Target, the transcriptional regulator MraZ from unclassified Chloroflexota: MFIGSYEHTIDVKGRMAVPSRFREQLGEVMYVTRWLDKCLALYPESEFKKISDKLAALSQADVNARNFRRLFFSEATEVVPDKQGRINIAARLRQFAGISADDAQVIVVGVDNYIEIWALDAWNEAQDAVEENADSMAESLAKLGVF

Starting binder, a 126-residue nanobody: EVQLVESGGGLVQPGGSLRLSCAASGRTSTTSMMAWFRQAPGQEREFVAGILVHLGFTLYADSVRGRFTNSRDNSKNTLYLQMNSLRAEDTAVYYCAAIVVALFLDFTGEGAYNYWGQGTLVTVSS

Folding the sequences together gives this model.
Amino acid sequence: MFIGSYEHTIDVKGRMAVPSRFREQLGEVMYVTRWLDKCLALYPESEFKKISDKLAALSQADVNARNFRRLFFSEATEVVPDKQGRINIAARLRQFAGISADDAQVIVVGVDNYIEIWALDAWNEAQDAVEENADSMAESLAKLGVF
Amino acid sequence: EVQLVESGGGLVQPGGSLRLSCAASGRTSTTSMMAWFRQAPGQEREFVAGILVHLGFTLYADSVRGRFTNSRDNSKNTLYLQMNSLRAEDTAVYYCAAIVVALFLDFTGEGAYNYWGQGTLVTVSS
Repeated sequence: MFIGSYEHTIDVKGRMAVPSRFREQLGEVMYVTRWLDKCLALYPESEFKKISDKLAALSQADVNARNFRRLFFSEATEVVPDKQGRINIAARLRQFAGISADDAQVIVVGVDNYIEIWALDAWNEAQDAVEENADSMAESLAKLGVF
Repeated sequence: EVQLVESGGGLVQPGGSLRLSCAASGRTSTTSMMAWFRQAPGQEREFVAGILVHLGFTLYADSVRGRFTNSRDNSKNTLYLQMNSLRAEDTAVYYCAAIVVALFLDFTGEGAYNYWGQGTLVTVSS
């Protein structure tokens, strides 16, 4: 279970320290990919396999599901932390998430079974949007039986 | 808050084409997905086409695949639906919808969408 948020930086070579609280649960091999919001997703290997199974289970003949699987996996990168617990985040992934050499401040967010990596300004915008939509989002979750 | 305004509906003959537009305004930078739904008289609202805004990934209902093209102009926050080879069964009110923050992977269900436009009528008739 990944919980909490941590401000970090990405250095000029594209490396980010993995929060020590997350490192043991992430394991030795992890995966970084583009996500649905303007952020990156970081998965332990076992959780990456589970999302792959969910995408496959949507429909084997569903063209949309097959195309999304291709998009999702073609942009995923395998990362292994160095001795200092840092992982390299590919430049194209940093560009997708709005993480530039001039603004390397990020927030690393635990989301139970995976981690999100956000540019700090994108995170703040997203949190403002969540606050504006809290009632609508709570209503949607109630309809799905979450509460 | 996001406001969605559809335009481009009208009367067209079978086999004709129309292009719908959906202009988004307000807090659009956090919109994760935009989609088109349609509702024919006496029918439930059904998914037509969608785009994951940040990934640029488009998805289509089987009934429109190959005839409709969904696209987005990021600089104008405008979603387009190019409808070709129109048929009588495409007659419906077309709605633009948006998700601000993605909650789950089922993007074809209307319950996933936080914001809706007022709709634009498309009539395909001789």

The site on MraZ was mostly helical. It included nonpolar side chains such as Phe68, Leu71 and Phe96, a loop from Trp35 to Lys38, and a stretch of mixed polarity from Glu125 to Leu144. Residues were numbered sequentially along each chain, without an antibody scheme. All structures and changes in binding were computed, and none was checked by experiment.

Arg27Tyr+Thr30Asp rendered the nanobody a weaker predicted binder than the starting design. In CDR1, Arg27 had formed a salt bridge with target Glu132, and Thr30 had rested against target Glu125. The mutant could not be placed reliably, but removing a positive charge and adding a negative one plausibly suited this acidic patch poorly.

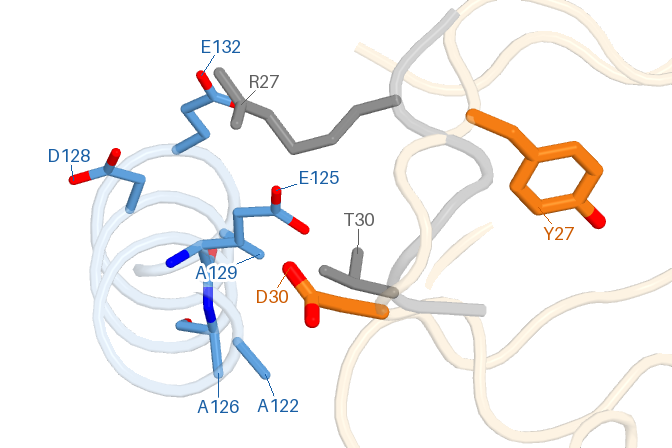
Arg27Tyr+Thr30Asp near target Glu125 and Glu132, with old side chains gray, new ones orange and target residues blue. These views use one predicted model apiece and draw its polar contacts as dashes; the text goes by what most predictions agree on, which may be fewer bonds.

With Thr30His+Phe57Val in place, MraZ was predicted to be engaged worse than by the starting design. Thr30 had touched target Glu125, while Phe57 in CDR2 had lain against target Asn64, Asn67, Phe68 and Leu71. Valine may have been too small for that surface, although no dependable model emerged to show it.

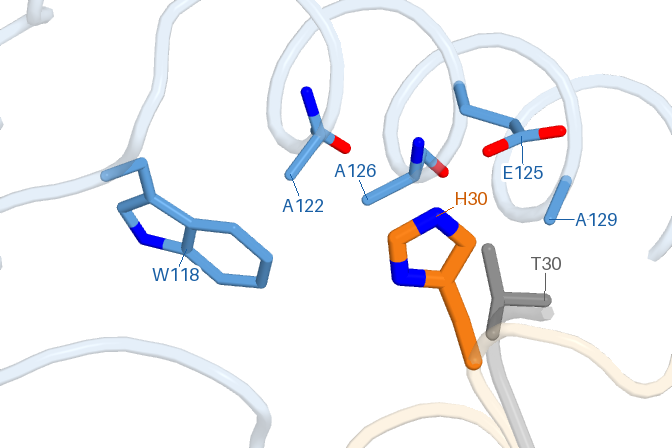
Thr30His near target Glu125, Ala126 and Ala129.

The Phe57His+Tyr115Ser mutant was compared with the starting design, and its predicted binding was judged worse. It put a more polar ring at the position facing target Phe68 and Leu71, and removed the CDR3 tyrosine that had hydrogen-bonded to target Asn133. Its placement was uncertain, and either replacement could have been responsible.

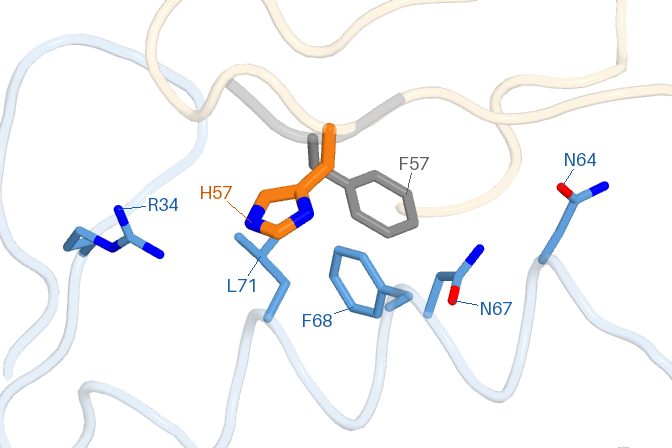
Phe57His near target Asn67, Phe68 and Leu71.

Predicted binding under Tyr115Lys was improved, and the replacement was kept. Lysine preserved the hydrogen bond to target Asn133 and also packed against that residue, perhaps because a flexible chain fitted more closely than a ring. Binder Asn114 gained contact with target Ser136, while binder Ser32 lost its hydrogen bond to target Asp37.

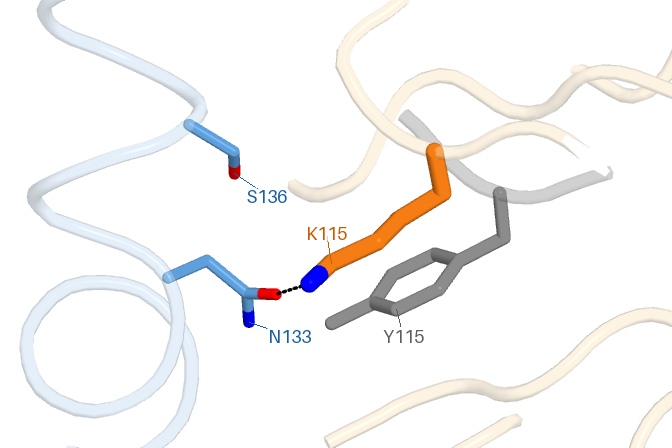
Tyr115Lys beside target Asn133 and Ser136.

Leu59Tyr+Asn114Tyr boosted predicted affinity over the best design so far, and both replacements were carried forward. In CDR2, Tyr59 met target Asn64 as leucine had. In CDR3, Tyr114 gave up a backbone hydrogen bond to target Ser136 but extended its packing from Ser136 and Met137 to include Asn133 and Ser140. Binder Met33 also reached target Leu36. Broader coverage may have helped, though neither tyrosine was introduced alone.

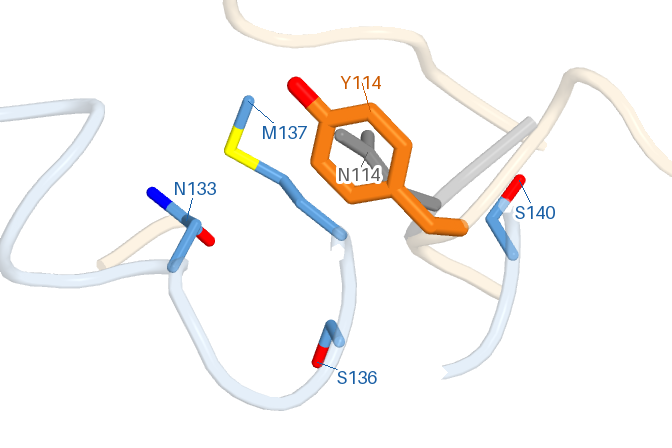
Asn114Tyr against target Asn133, Ser136, Met137 and Ser140.

The computed interface for Arg27Tyr+Ala102Ile was likely worse than that of the best design so far. Tyr27 made no lasting contact in place of arginine's salt bridge to target Glu132. In CDR3, Ile102 kept alanine's contact with target Leu36 and backbone hydrogen bond to Asp37, and added packing against Asp37. The lost charge pair seemed the likelier cost, although binder Met33 and Leu105 also lost contacts with the target loop.

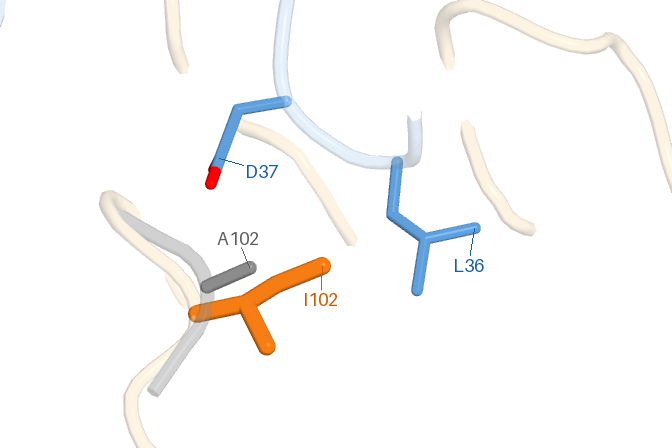
Ala102Ile beside target Leu36 and Asp37.

Phe107Leu+Ala112Leu left the nanobody neither stronger nor weaker in predicted binding, and was not kept. Within CDR3, position 107 lost its contact with target Leu36, while Leu112 settled against target Leu144, which alanine had only grazed. The gain may have offset this and other losses at the target loop.

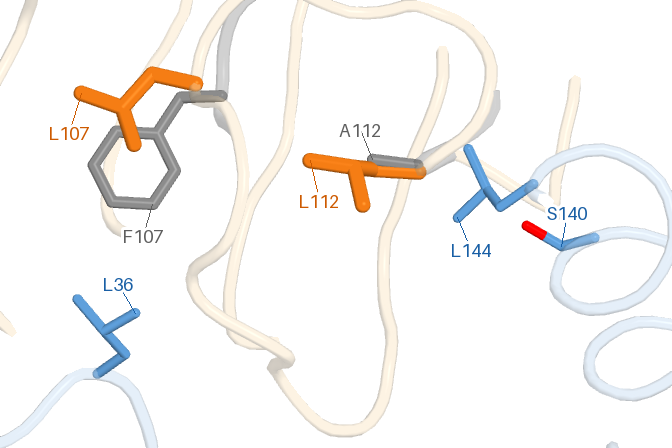
Phe107Leu+Ala112Leu with target Leu36, Ser140 and Leu144.

With Phe57Ser+Tyr114Leu in place, modelled engagement was far worse than for the best design so far. Two binder rings were removed, one from target Asn67, Phe68 and Leu71, the other from the target surface between Asn133 and Ser140. Lost packing was a reasonable explanation, but the complex was too uncertain to reveal new contacts.

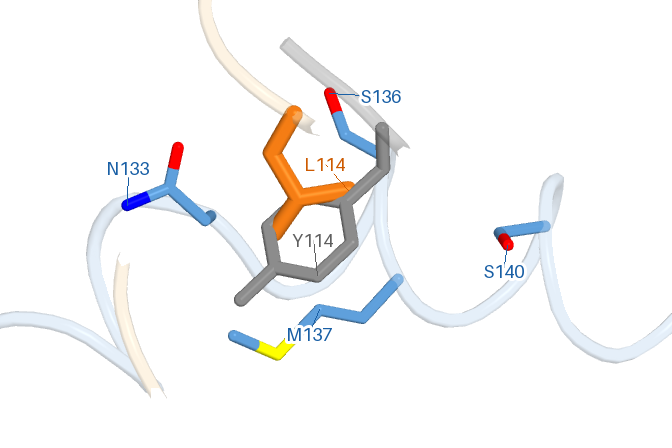
Tyr114Leu near target Asn133, Ser136, Met137 and Ser140.

Set against the best design so far, Thr28Gly+Phe107Trp was judged better in predicted binding, and both replacements were retained. Trp107 spanned target Leu36 and Phe68, where phenylalanine had reached only Leu36. In CDR1, Thr28 had lacked a stable contact, whereas the backbones of Gly28 and binder Val2 now hydrogen-bonded to target Asn133. The larger ring, glycine's backbone freedom or both may have contributed.

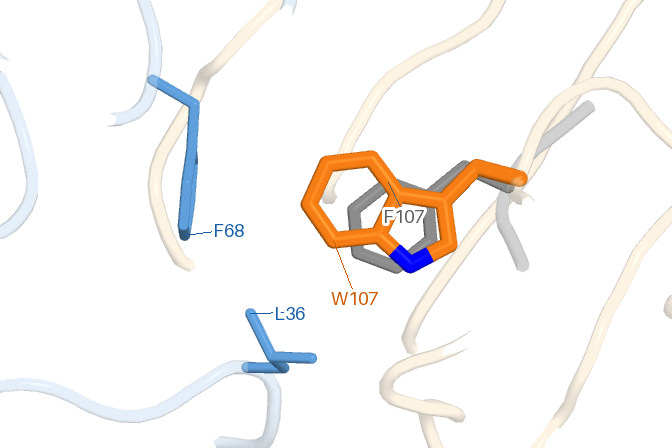
Phe107Trp with target Leu36 and Phe68.

Modelled binding under Leu55Ile was impaired. In CDR2, isoleucine kept leucine's contacts with target Leu36, Leu71 and Phe96 but lost Arg34, and binder Gly28 lost its bond to target Asn133. Since the two side chains are isomers, the result suggested that shape mattered here, with branching next to the backbone fitting less well.

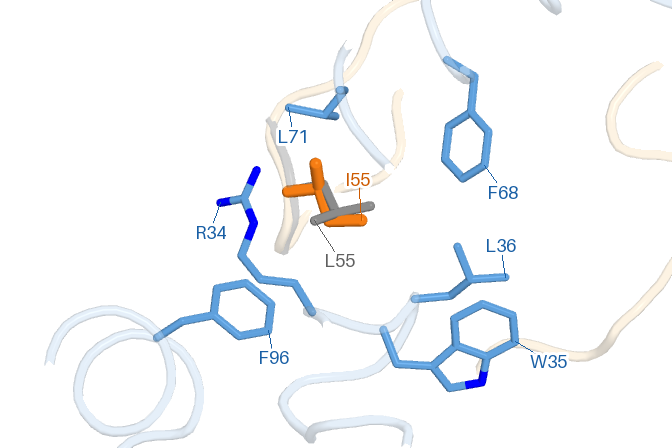
Leu55Ile among target Arg34, Leu36, Leu71 and Phe96.

Ile99Gln+Gly111Phe+Tyr114Gly raised expected affinity, and all three CDR3 replacements were carried forward. Gln99 hydrogen-bonded to target Ser140, where isoleucine had had no steady partner. Position 111, previously at the fringe, now packed against target Lys143 and Leu144 and made a backbone hydrogen bond to Ser140. Gly114 surrendered the tyrosine's packing, while binder Val100, Val101 and Leu105 gained contacts. The loop appeared to have redistributed its grip, with no single replacement shown to be the cause.

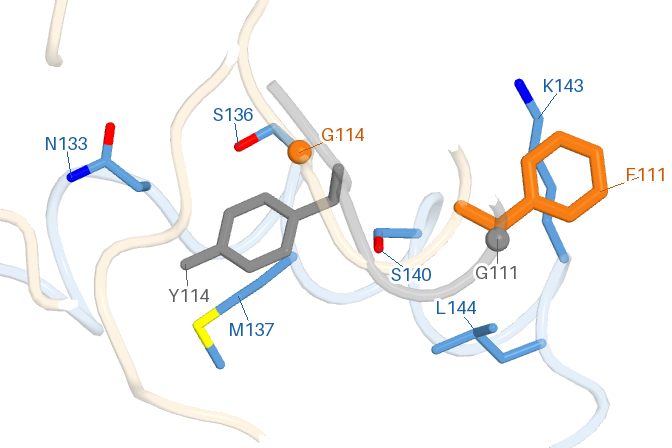
Gly111Phe+Tyr114Gly along target Ser136, Ser140, Lys143 and Leu144.

For Leu55Gly+Phe111Tyr+Tyr113Trp, the computed interface was likely far worse than that of the best design so far. Tyr111 reproduced phenylalanine's contacts, and Trp113 in CDR3 only brushed target Ser140, as tyrosine had. Gly55, however, lost nearly all of leucine's packing against target Arg34, Leu36, Leu71 and Phe96, making that vacancy the most plausible cause.

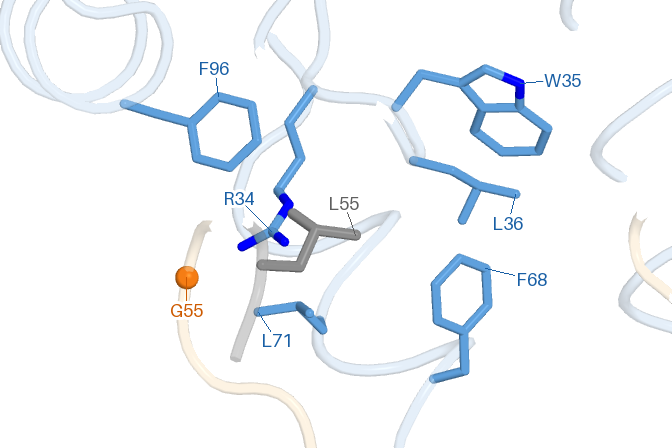
Leu55Gly among target Arg34, Leu36, Leu71 and Phe96.

Ala112Ser+Lys115Tyr made the nanobody a less potent binder in the prediction. Ser112, like alanine, scarcely reached the target. Tyr115 exchanged lysine's contact with target Ser136 for packing and a hydrogen bond at Asn133, while binder Val2 and Gly28 lost their backbone bonds to that residue. The tyrosine may have competed with them.

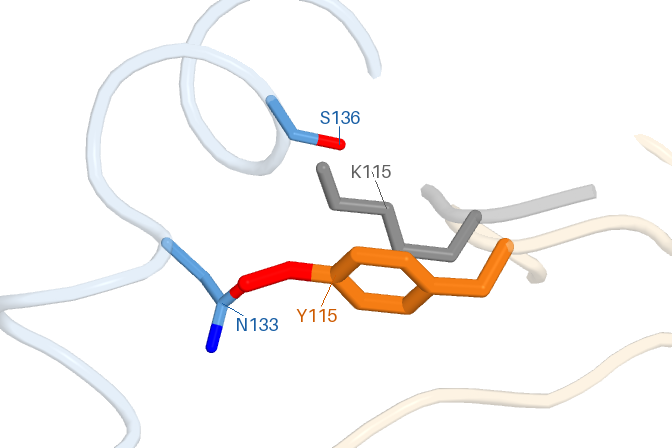
Lys115Tyr beside target Asn133 and Ser136.

With Trp107Phe+Lys115Tyr in place, MraZ was expected to be held far more weakly than by the best design so far. Phe107 touched target Leu36 instead of Phe68. Tyr115 again bonded to target Asn133 as binder Val2 and Gly28 let go, and binder Gln99 lost its bond to target Ser140. The steeper decline than in the previous mutant hinted that the tryptophan mattered too.

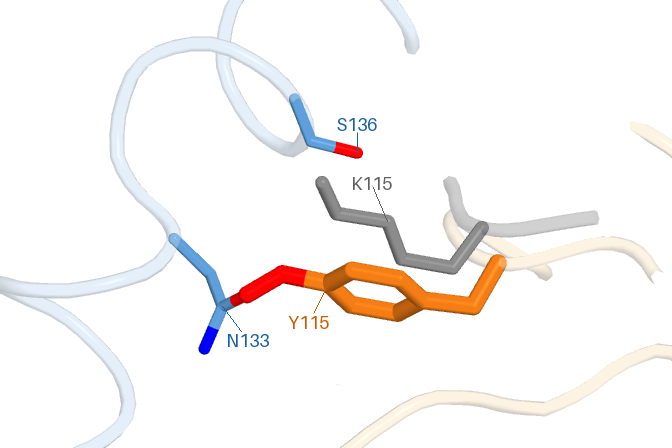
Lys115Tyr, from the mutant also carrying Trp107Phe, near target Asn133 and Ser136.

Predicted binding under Tyr59His was greatly impaired. Histidine still lay against target Asn64, so the local contacts did not explain the size of the effect. Farther away, binder Gln99, Val100 and Phe104 lost contacts with target Ser140, Val130 and Phe68, respectively, which may have reflected a shift in how the nanobody sat.

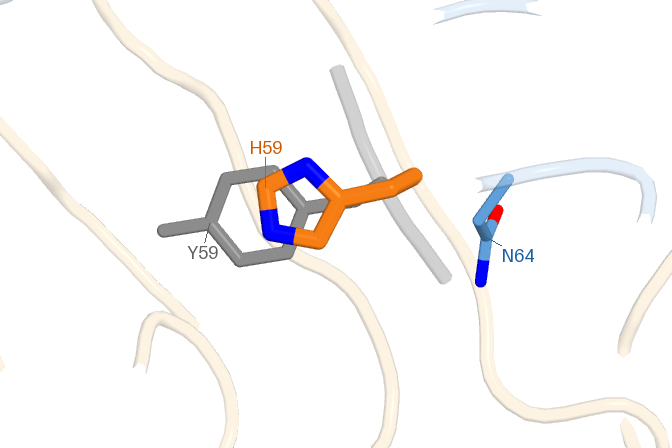
Tyr59His beside target Asn64.

The best design overall carried Thr28Gly+Leu59Tyr+Ile99Gln+Phe107Trp+Gly111Phe+Asn114Gly+Tyr115Lys. It was predicted to bind far better than the starting nanobody, and its interface was modelled with confidence.

Final sequence: EVQLVESGGGLVQPGGSLRLSCAASGRGSTTSMMAWFRQAPGQEREFVAGILVHLGFTYYADSVRGRFTNSRDNSKNTLYLQMNSLRAEDTAVYYCAAQVVALFLDWTGEFAYGKWGQGTLVTVSS

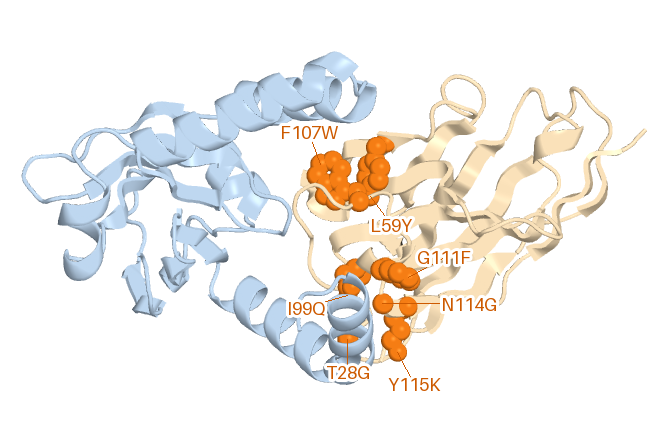
The final complex, with MraZ pale blue, the nanobody pale orange and side chains that differ from the start as orange spheres.

Taken together, the predictions favored a binder that covered the target's Leu36, Phe68, Leu71 and Phe96 with well-fitted nonpolar side chains: leucine at binder position 55, phenylalanine at 57 and tryptophan at 107. Tyrosine was strongly preferred to histidine at binder position 59, beside target Asn64. Along the target stretch from Glu125 to Leu144, they favored binder Arg27 for the salt bridge, Gly28 for a backbone hydrogen bond, Gln99 as a polar partner, Phe111 for packing and a flexible Lys115. In that company, glycine sufficed at binder position 114.

The evidence was most direct at binder positions 55, 59 and 115, which were changed singly, while the other preferences rested on combined replacements. The predictions argued against shrinking or rebranching Leu55, putting small or polar residues at 57, making CDR1 more negative beside the target's glutamates, and returning tyrosine to 115.